User: The target is a bacterial enzyme of the catechol 2,3-dioxygenase-like lactoylglutathione lyase family, and the binder is a nanobody.

Target sequence: MPLDHIVTFLLTQNPDAATRFYRDMLGFTFVRDDGFALVFDLHGTPLRIGKVPSHTPAQNTVLGWEVSDMKAVVAELSAKGVAFERYPNMGQDEQGICTFPTGDKVAWFKDPDGNVLSLSQHAAV

Starting nanobody: QVQLQESGGGLVQAGGSLRLSCAASGSSVSSSFMTWYRQAPGKQREWVATMNFGGRIAYASSVEGRFTLSRDNAKNTVYLQMNSLKPEDTAVYYCNLFTEPQQYWGQGTQVTVSS

Backbone model:
């Protein structure tokens, strides 16, 4: 299949806040504003955040990252002002980290537009 | 819409076996964390077993060696094989599907183990 490279997509109704979040808070490279979208480079994967007048975010995770040290990443993002989401009956610790009985860890947060984002640390096999 | 349908509960004598089923629609069991919980009258809900999306399974110590969690991806169904049942296993058993960050619950199936 000649589907050579993946491109990721989100929406924003607040482009300035989205830029500060992805560039300054998360540390991704801002590539350009092409008039329709903010373009970021996520360590070799493009992210296009389409500019729209209003946005109703999905309730599910729409973009996520695998991490090798969940506690450290959550602590760093919290120190920068990221508020990690809490959900009923998820067994989350004080940092908002959910650890499943299998050893898998997940934590959730939102961007300024309410897009749900996640961090995952998979258990060793 | 994600929906879960449990089945296979019933009345069984101690030492007997039952197989519970949880059929899912609207989401894939193979891309989800699948968990069984149980709740006896007047008690808190208790975790029984979890399978992650990669097929790794963890069991509660009270059921390990007696219960086996499995899945059939073609039928989009998970199973809980319950052997050597004890009166203490009497509870409503609930299936849970987790597909980040959403959880979905079945309505439950009653298991009653007579002494």
């Amino acid at each position: 299949m000649p589907l050579d490279h993946i491109v990721t997509f989100l929406l924003t109704q607040n482009p300035d806040a989205a830029t500060r979040f992805y560039r300054d808070m998360l540390g991704f490279t801002f590539v350009r504003d092409d008039g329709f979208a903010l373009v970021f480079d996520l360590h070799g994967t493009p992210l296009r955040i389409g500019k729209v007048p209003s946005h109703t975010p999905a309730q599910n995770t729409v973009l996520g990252w695998e991490v090798s040290d969940m506690k450290a990443v959550v602590a760093e993002l919290s120190a920068k002002g990221v508020a990690f989401e809490r959900y009923p009956n998820m067994g989350q610790d004080e940092q908002g980290i959910c650890t499943f009985p299998t050893g898998d860890k997940v934590a959730w947060f939102k961007d300024p537009d309410g897009n749900v984002l996640s961090l995952s640390q998979h258990a060793a096999v | 819409q994600v929906q879960l349908q449990e089945s296979g509960g019933g009345l069984v004598q101690a030492g007997g076996s039952l197989r519970l089923s949880c059929a899912a629609s609207g989401s894939s069991v193979s891309s989800s964390f699948m968990t069984w919980y149980r709740q006896a009258p007047g008690k808190q809900r208790e975790w029984v077993a979890t399978m992650n999306f990669g097929g790794r399974i963890a069991y509660a110590s009270s059921v390990e060696g007696r219960f086996t969690l499995s899945r059939d991806n073609a039928k989009n169904t998970v199973y809980l094989q319950m052997n050597s049942l004890k009166p203490e296993d009497t509870a409503v058993y609930y299936c849970n599907l987790f597909t980040e960050p959403q959880q979905y619950w079945g309505q439950g199936t009653q298991v009653t183990v007579s002494s």

Where do they meet?

Reply: The site combines target strand residues, including Phe100, Asp104, Val106 and Trp108, with loops around Asn60, Met90, Thr102 and Ala124. The nanobody's CDR3 lies against Gln59 to Thr61, Met90 and Trp108, while its CDR2 covers the target's Pro101 and Thr102. Numbering is sequential along each chain, without an antibody scheme. All structures and binding effects here are computed, not measured.

User: With the start as the working design, what happens with Asn52 to Ala and Arg56 to Pro in CDR2?

Reply: The mutant ranks worse and has no reliable pose. Asn52 normally hydrogen-bonds to target Asp104, and Arg56 to the backbone of target Thr102 and Ala124. Neither new side chain can do that, though either swap could be responsible.

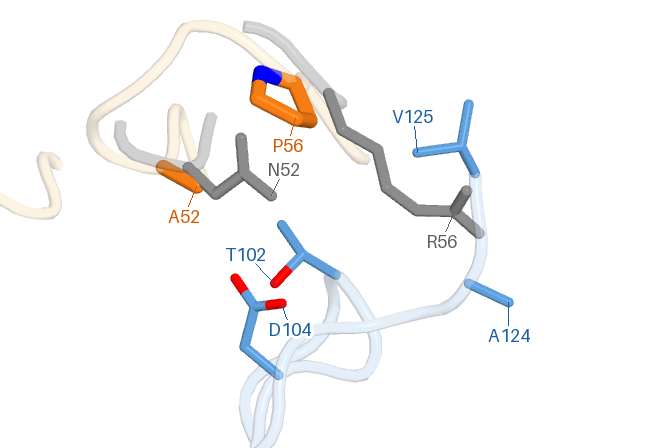
Asn52 to Ala and Arg56 to Pro near target Thr102, Asp104 and Ala124, with old side chains gray, new ones orange and target residues blue. Throughout, dashed lines are the polar contacts of just the one model drawn; the text goes by what most predictions agree on, which may be fewer bonds.

User: And Phe98 to Leu with Thr99 to Asp, in CDR3?

Reply: That is a large predicted gain, and it becomes the working design. Leu98 keeps the packing against target Met90 and Phe100 but gives up Trp108. Asp99 adds a backbone hydrogen bond to target Asn60, where threonine had no steady contact. The loop may settle better, though this pair alone cannot apportion the credit.

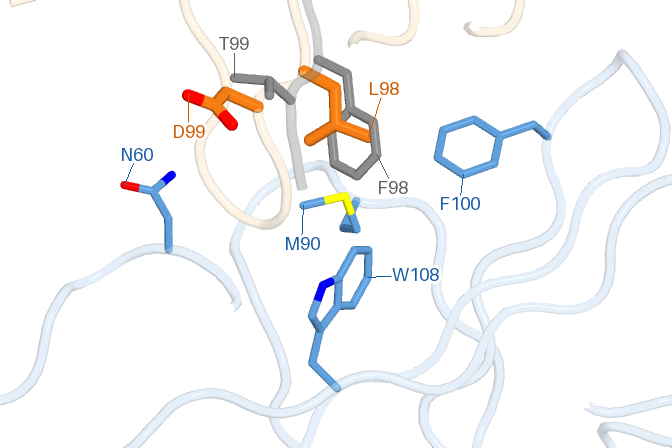
Phe98 to Leu and Thr99 to Asp beside target Asn60, Met90, Phe100 and Trp108.

User: What about Asn52 to Glu with Ala58 to Trp?

Reply: It ranks far worse, with no dependable pose. Glutamate would bring a negative charge toward target Asp104, and tryptophan may be too bulky where alanine fits against target Pro101 and Thr102.

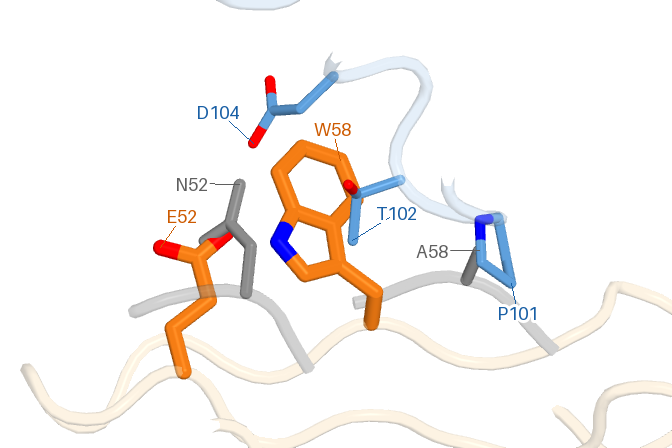
Asn52 to Glu and Ala58 to Trp near target Pro101, Thr102 and Asp104.

User: Phe53 to Pro, also in CDR2?

Reply: Computed binding goes up, so Pro53 joins the working design. Phenylalanine rests on target His122, whereas proline has no lasting contact. The contacts don't explain the gain; proline might stiffen the loop in a useful shape.

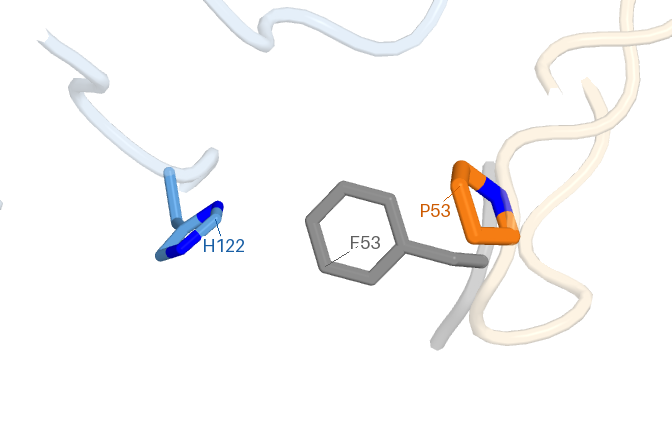
Phe53 to Pro beside target His122.

User: How does Phe33 to Gly fare in CDR1?

Reply: The modelled interaction gets weaker, so Phe33 stays. Its ring lies against target Phe100 and Asp104, and glycine probably leaves that surface uncovered. Binder Arg56 also loses its bond to target Ala124.

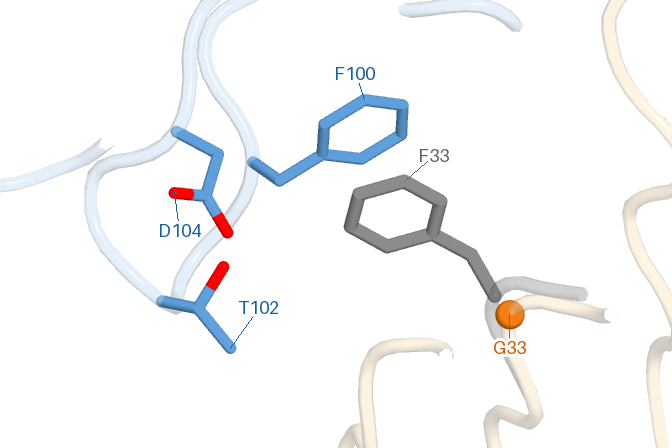
Phe33 to Gly near target Phe100, Thr102 and Asp104.

User: Suppose Asp99 goes back to Thr.

Reply: The mutant ranks worse. The backbone hydrogen bond to target Asn60 fades to a glancing contact. This isolates a contribution from Asp99, perhaps through loop shape, since threonine's branched side chain prefers different backbone angles.

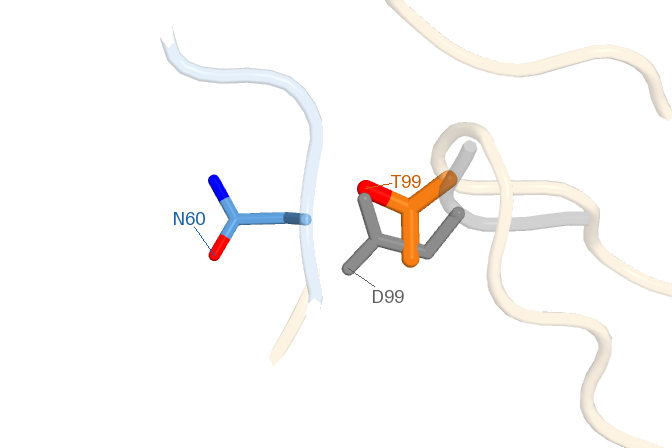
Asp99 to Thr beside target Asn60.

User: What does Pro101 to Arg do in CDR3?

Reply: It brings a large predicted loss. Proline nestles among target Asn60, Tyr87, Trp108 and Val116. Arginine keeps only the aromatic partners and bonds to the target's Gln59 backbone, while binder Asp99 and Glu100 lose their backbone bonds to target Asn60 and Thr61. The compact ring seems to hold its neighbours in place.

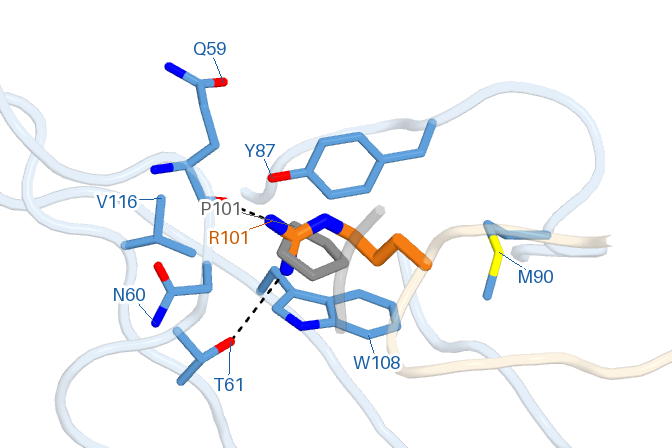
Pro101 to Arg among target Gln59, Asn60, Thr61, Tyr87, Trp108 and Val116.

User: Glu100 to Ile together with Gln103 to Lys?

Reply: Computed binding goes down sharply. Ile100 retains backbone bonding to target Thr61 and packing on Trp108, but misses Val106. Lys103, like glutamine, contacts target Asn89 and Met90. Together the swaps remove a negative charge and add a positive one, which may matter, but the contacts explain little.

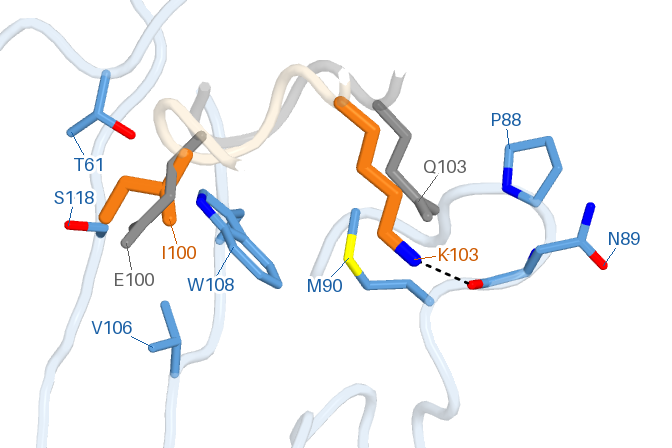
Glu100 to Ile and Gln103 to Lys near target Thr61, Asn89, Met90, Val106 and Trp108.

User: And Ala58 to Trp with Asp99 to Ser?

Reply: This ranks far worse, and its placement is uncertain. Tryptophan may again crowd target Pro101 and Thr102, but serine also replaces the aspartate whose backbone bonds to target Asn60, so neither can be singled out.

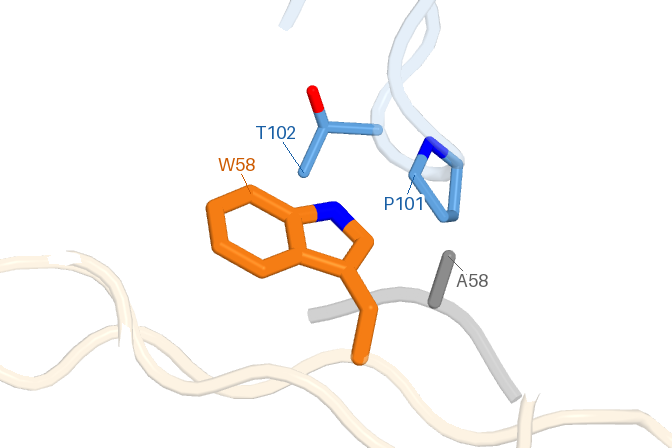
Ala58 to Trp against target Pro101 and Thr102.

User: What about Ile57 to Lys with Leu98 to Phe?

Reply: The modelled interaction gets much weaker. Either CDR2 residue at 57 only grazes target Thr102. Phe98 regains contact with target Trp108, making it the likelier suspect, though the pair leaves that open.

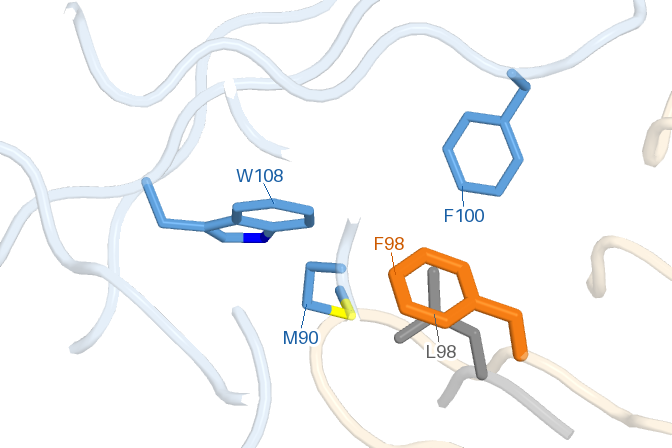
Leu98 to Phe beside target Met90, Phe100 and Trp108.

User: Glu100 to Tyr by itself?

Reply: A large predicted loss follows. Tyrosine keeps the backbone bond to target Thr61 and the packing on Val106 and Trp108, so the contacts offer no explanation. Glutamate's charge or slimmer shape may suit this spot.

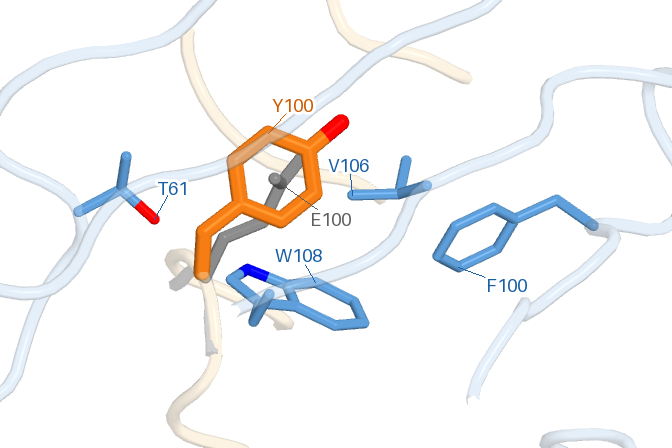
Glu100 to Tyr near target Thr61, Phe100, Val106 and Trp108.

User: How about Gln102 to Pro in CDR3?

Reply: It ranks far worse, and no convincing pose emerges. Glutamine leans on target Gln59 and hydrogen-bonds to its backbone. Proline cannot donate a hydrogen bond, and a second consecutive proline may distort the loop.

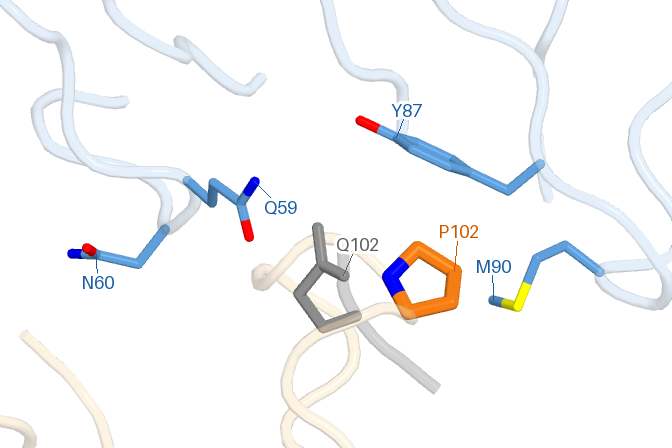
Gln102 to Pro near target Gln59, Asn60, Tyr87 and Met90.

User: Arg56 to Ile?

Reply: Computed binding is about level, and the working design keeps arginine. Isoleucine still rests on target Thr102 but drops the bond to Ala124's backbone, suggesting that this bond is dispensable.

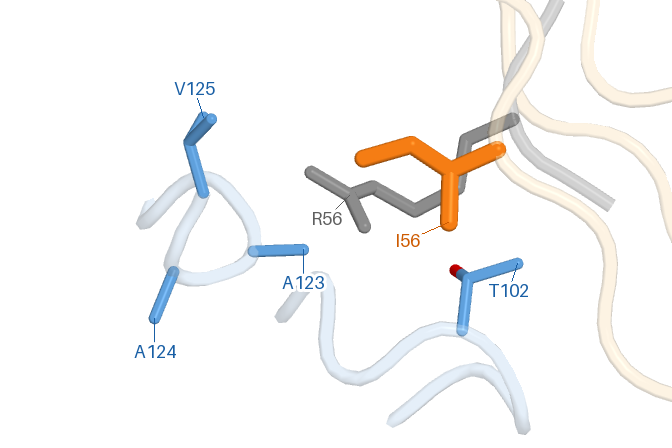
Arg56 to Ile near target Thr102, Ala123, Ala124 and Val125.

User: And Pro101 to His?

Reply: The mutant ranks much worse. Like arginine, histidine reaches target Gln59, Tyr87 and Trp108 but loses Asn60 and Val116. Both neighbouring backbone bonds disappear again, and new hydrogen bonds from binder Glu100 to target Thr61 and Trp108 apparently don't compensate.

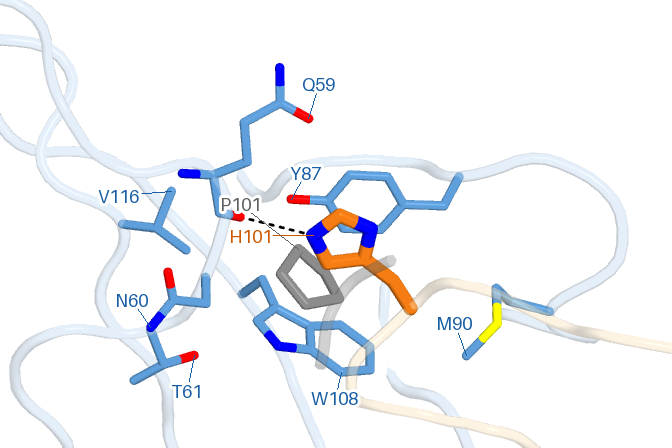
Pro101 to His among target Gln59, Asn60, Thr61, Tyr87, Trp108 and Val116.

User: What comes of Arg56 to Leu with Glu100 to Thr?

Reply: Computed binding goes down. Leu56 only brushes target Thr102, Ala123 and Ala124. Thr100 adds hydrogen bonding to target Thr61 but falls short of Val106. Either loss of packing could contribute, as could the altered charges.

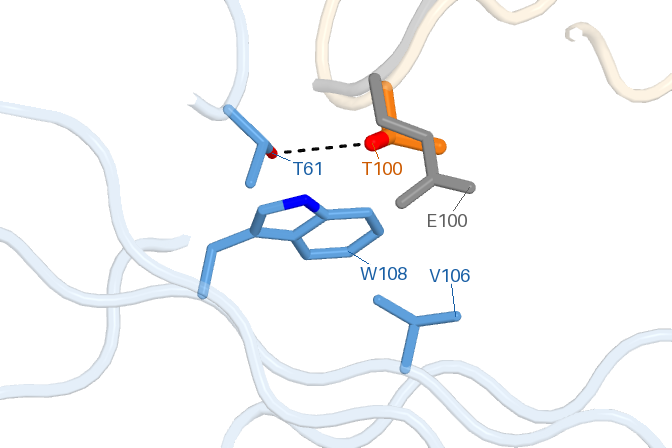
Glu100 to Thr near target Thr61, Val106 and Trp108.

User: Arg56 to His with Pro101 to Ala?

Reply: That is a large predicted loss, without a trustworthy pose. Histidine has less reach toward target Ala124, and alanine lacks the ring that fits by target Tyr87 and Trp108. Earlier single swaps point toward the missing proline, but only by inference.

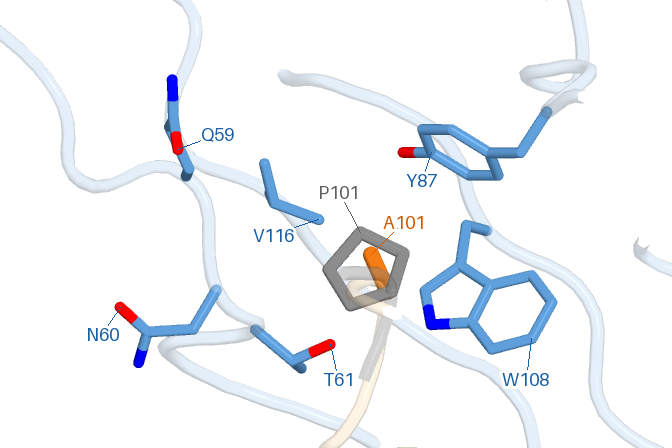
Pro101 to Ala among target Asn60, Tyr87, Trp108 and Val116.

User: What if Leu98 goes to Phe alone?

Reply: The modelled interaction becomes far weaker, showing that leucine matters in its own right. Phenylalanine adds target Trp108 to Met90 and Phe100, and binder Glu100 gains contacts with target Thr61 and Trp108. The extra contacts don't explain the loss; the rigid ring may simply fit less comfortably.

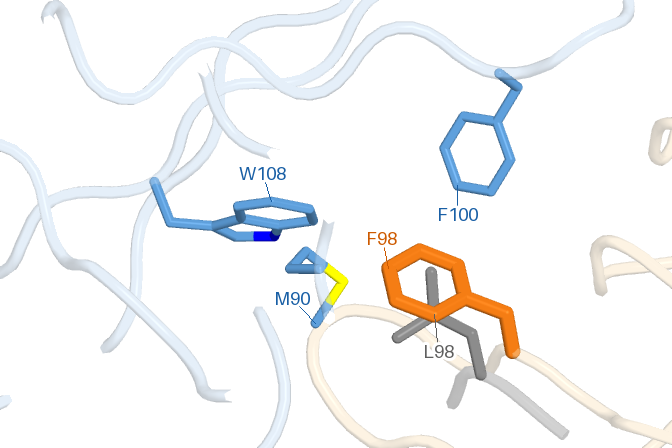
Leu98 to Phe against target Met90, Phe100 and Trp108.

User: Pro101 to Phe with Gln103 to Glu?

Reply: It ranks far worse and cannot be placed with confidence. Phenylalanine may overfill the space by target Asn60 and Val116, while glutamate's side chain cannot donate a hydrogen bond to target Asn89's backbone. Their effects aren't separable.

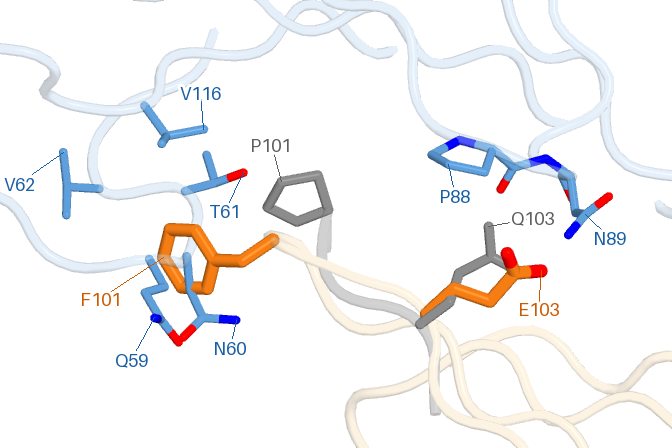
Pro101 to Phe and Gln103 to Glu, laid onto the working design's pose, near target Asn60, Asn89 and Val116.

User: And Ala58 to Gly with Pro101 to Trp?

Reply: Computed binding falls steeply, and the pose is unresolved. Glycine removes the methyl group touching target Pro101 and Thr102, while tryptophan puts a bulky group where proline meets target Tyr87 and Trp108. Either could be at fault.

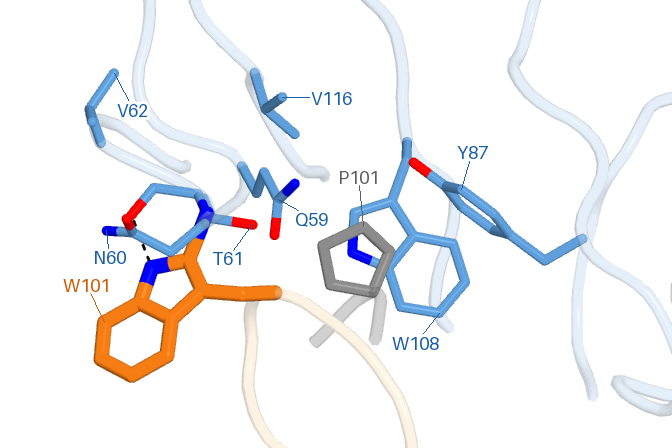
Pro101 to Trp among target Asn60, Tyr87, Trp108 and Val116.

User: Which design comes out best overall?

Reply: The one carrying Phe53 to Pro, Phe98 to Leu and Thr99 to Asp. It ranks far better than the start, with moderate confidence in its predicted interface.

Its sequence: QVQLQESGGGLVQAGGSLRLSCAASGSSVSSSFMTWYRQAPGKQREWVATMNPGGRIAYASSVEGRFTLSRDNAKNTVYLQMNSLKPEDTAVYYCNLLDEPQQYWGQGTQVTVSS

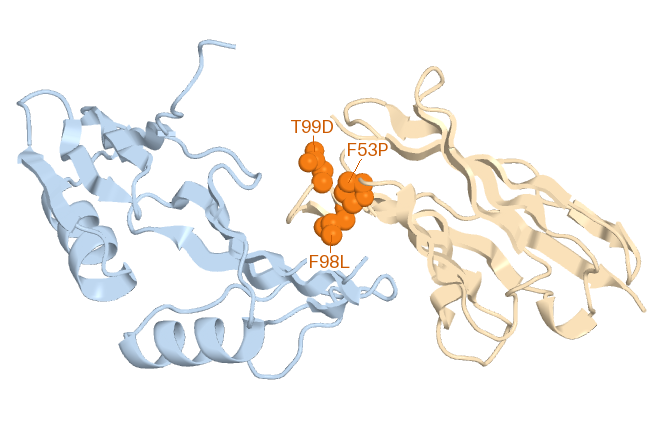
The whole final complex, with the target pale blue, the binder pale orange and side chains that differ from the start as orange spheres.

User: So what does this target want from a binder?

Reply: The predictions favor a closely fitted CDR3. They prefer medium-sized, hydrophobic Leu98 against target Met90 and Phe100, then Asp99 and Glu100 with backbones bonded to target Asn60 and Thr61. Compact Pro101 sits by target Tyr87, Trp108 and Val116, and Gln102 and Gln103 bond to the backbone of target Gln59 and Asn89.

Elsewhere, they favor aromatic Phe33 over target Phe100, and Pro53 in CDR2. Polar Asn52 at target Asp104 and small Ala58 at target Thr102 look worth keeping, though they change only in paired swaps, as does Gln103. Binder position 56 accepts arginine or isoleucine.

In the binder, avoid aromatics at 98 or 100, glycine at 33, proline at 102 and replacing Pro101. Extra contacts alone are a poor guide to computed binding; preserving CDR3's fit and backbone bonds appears to matter more.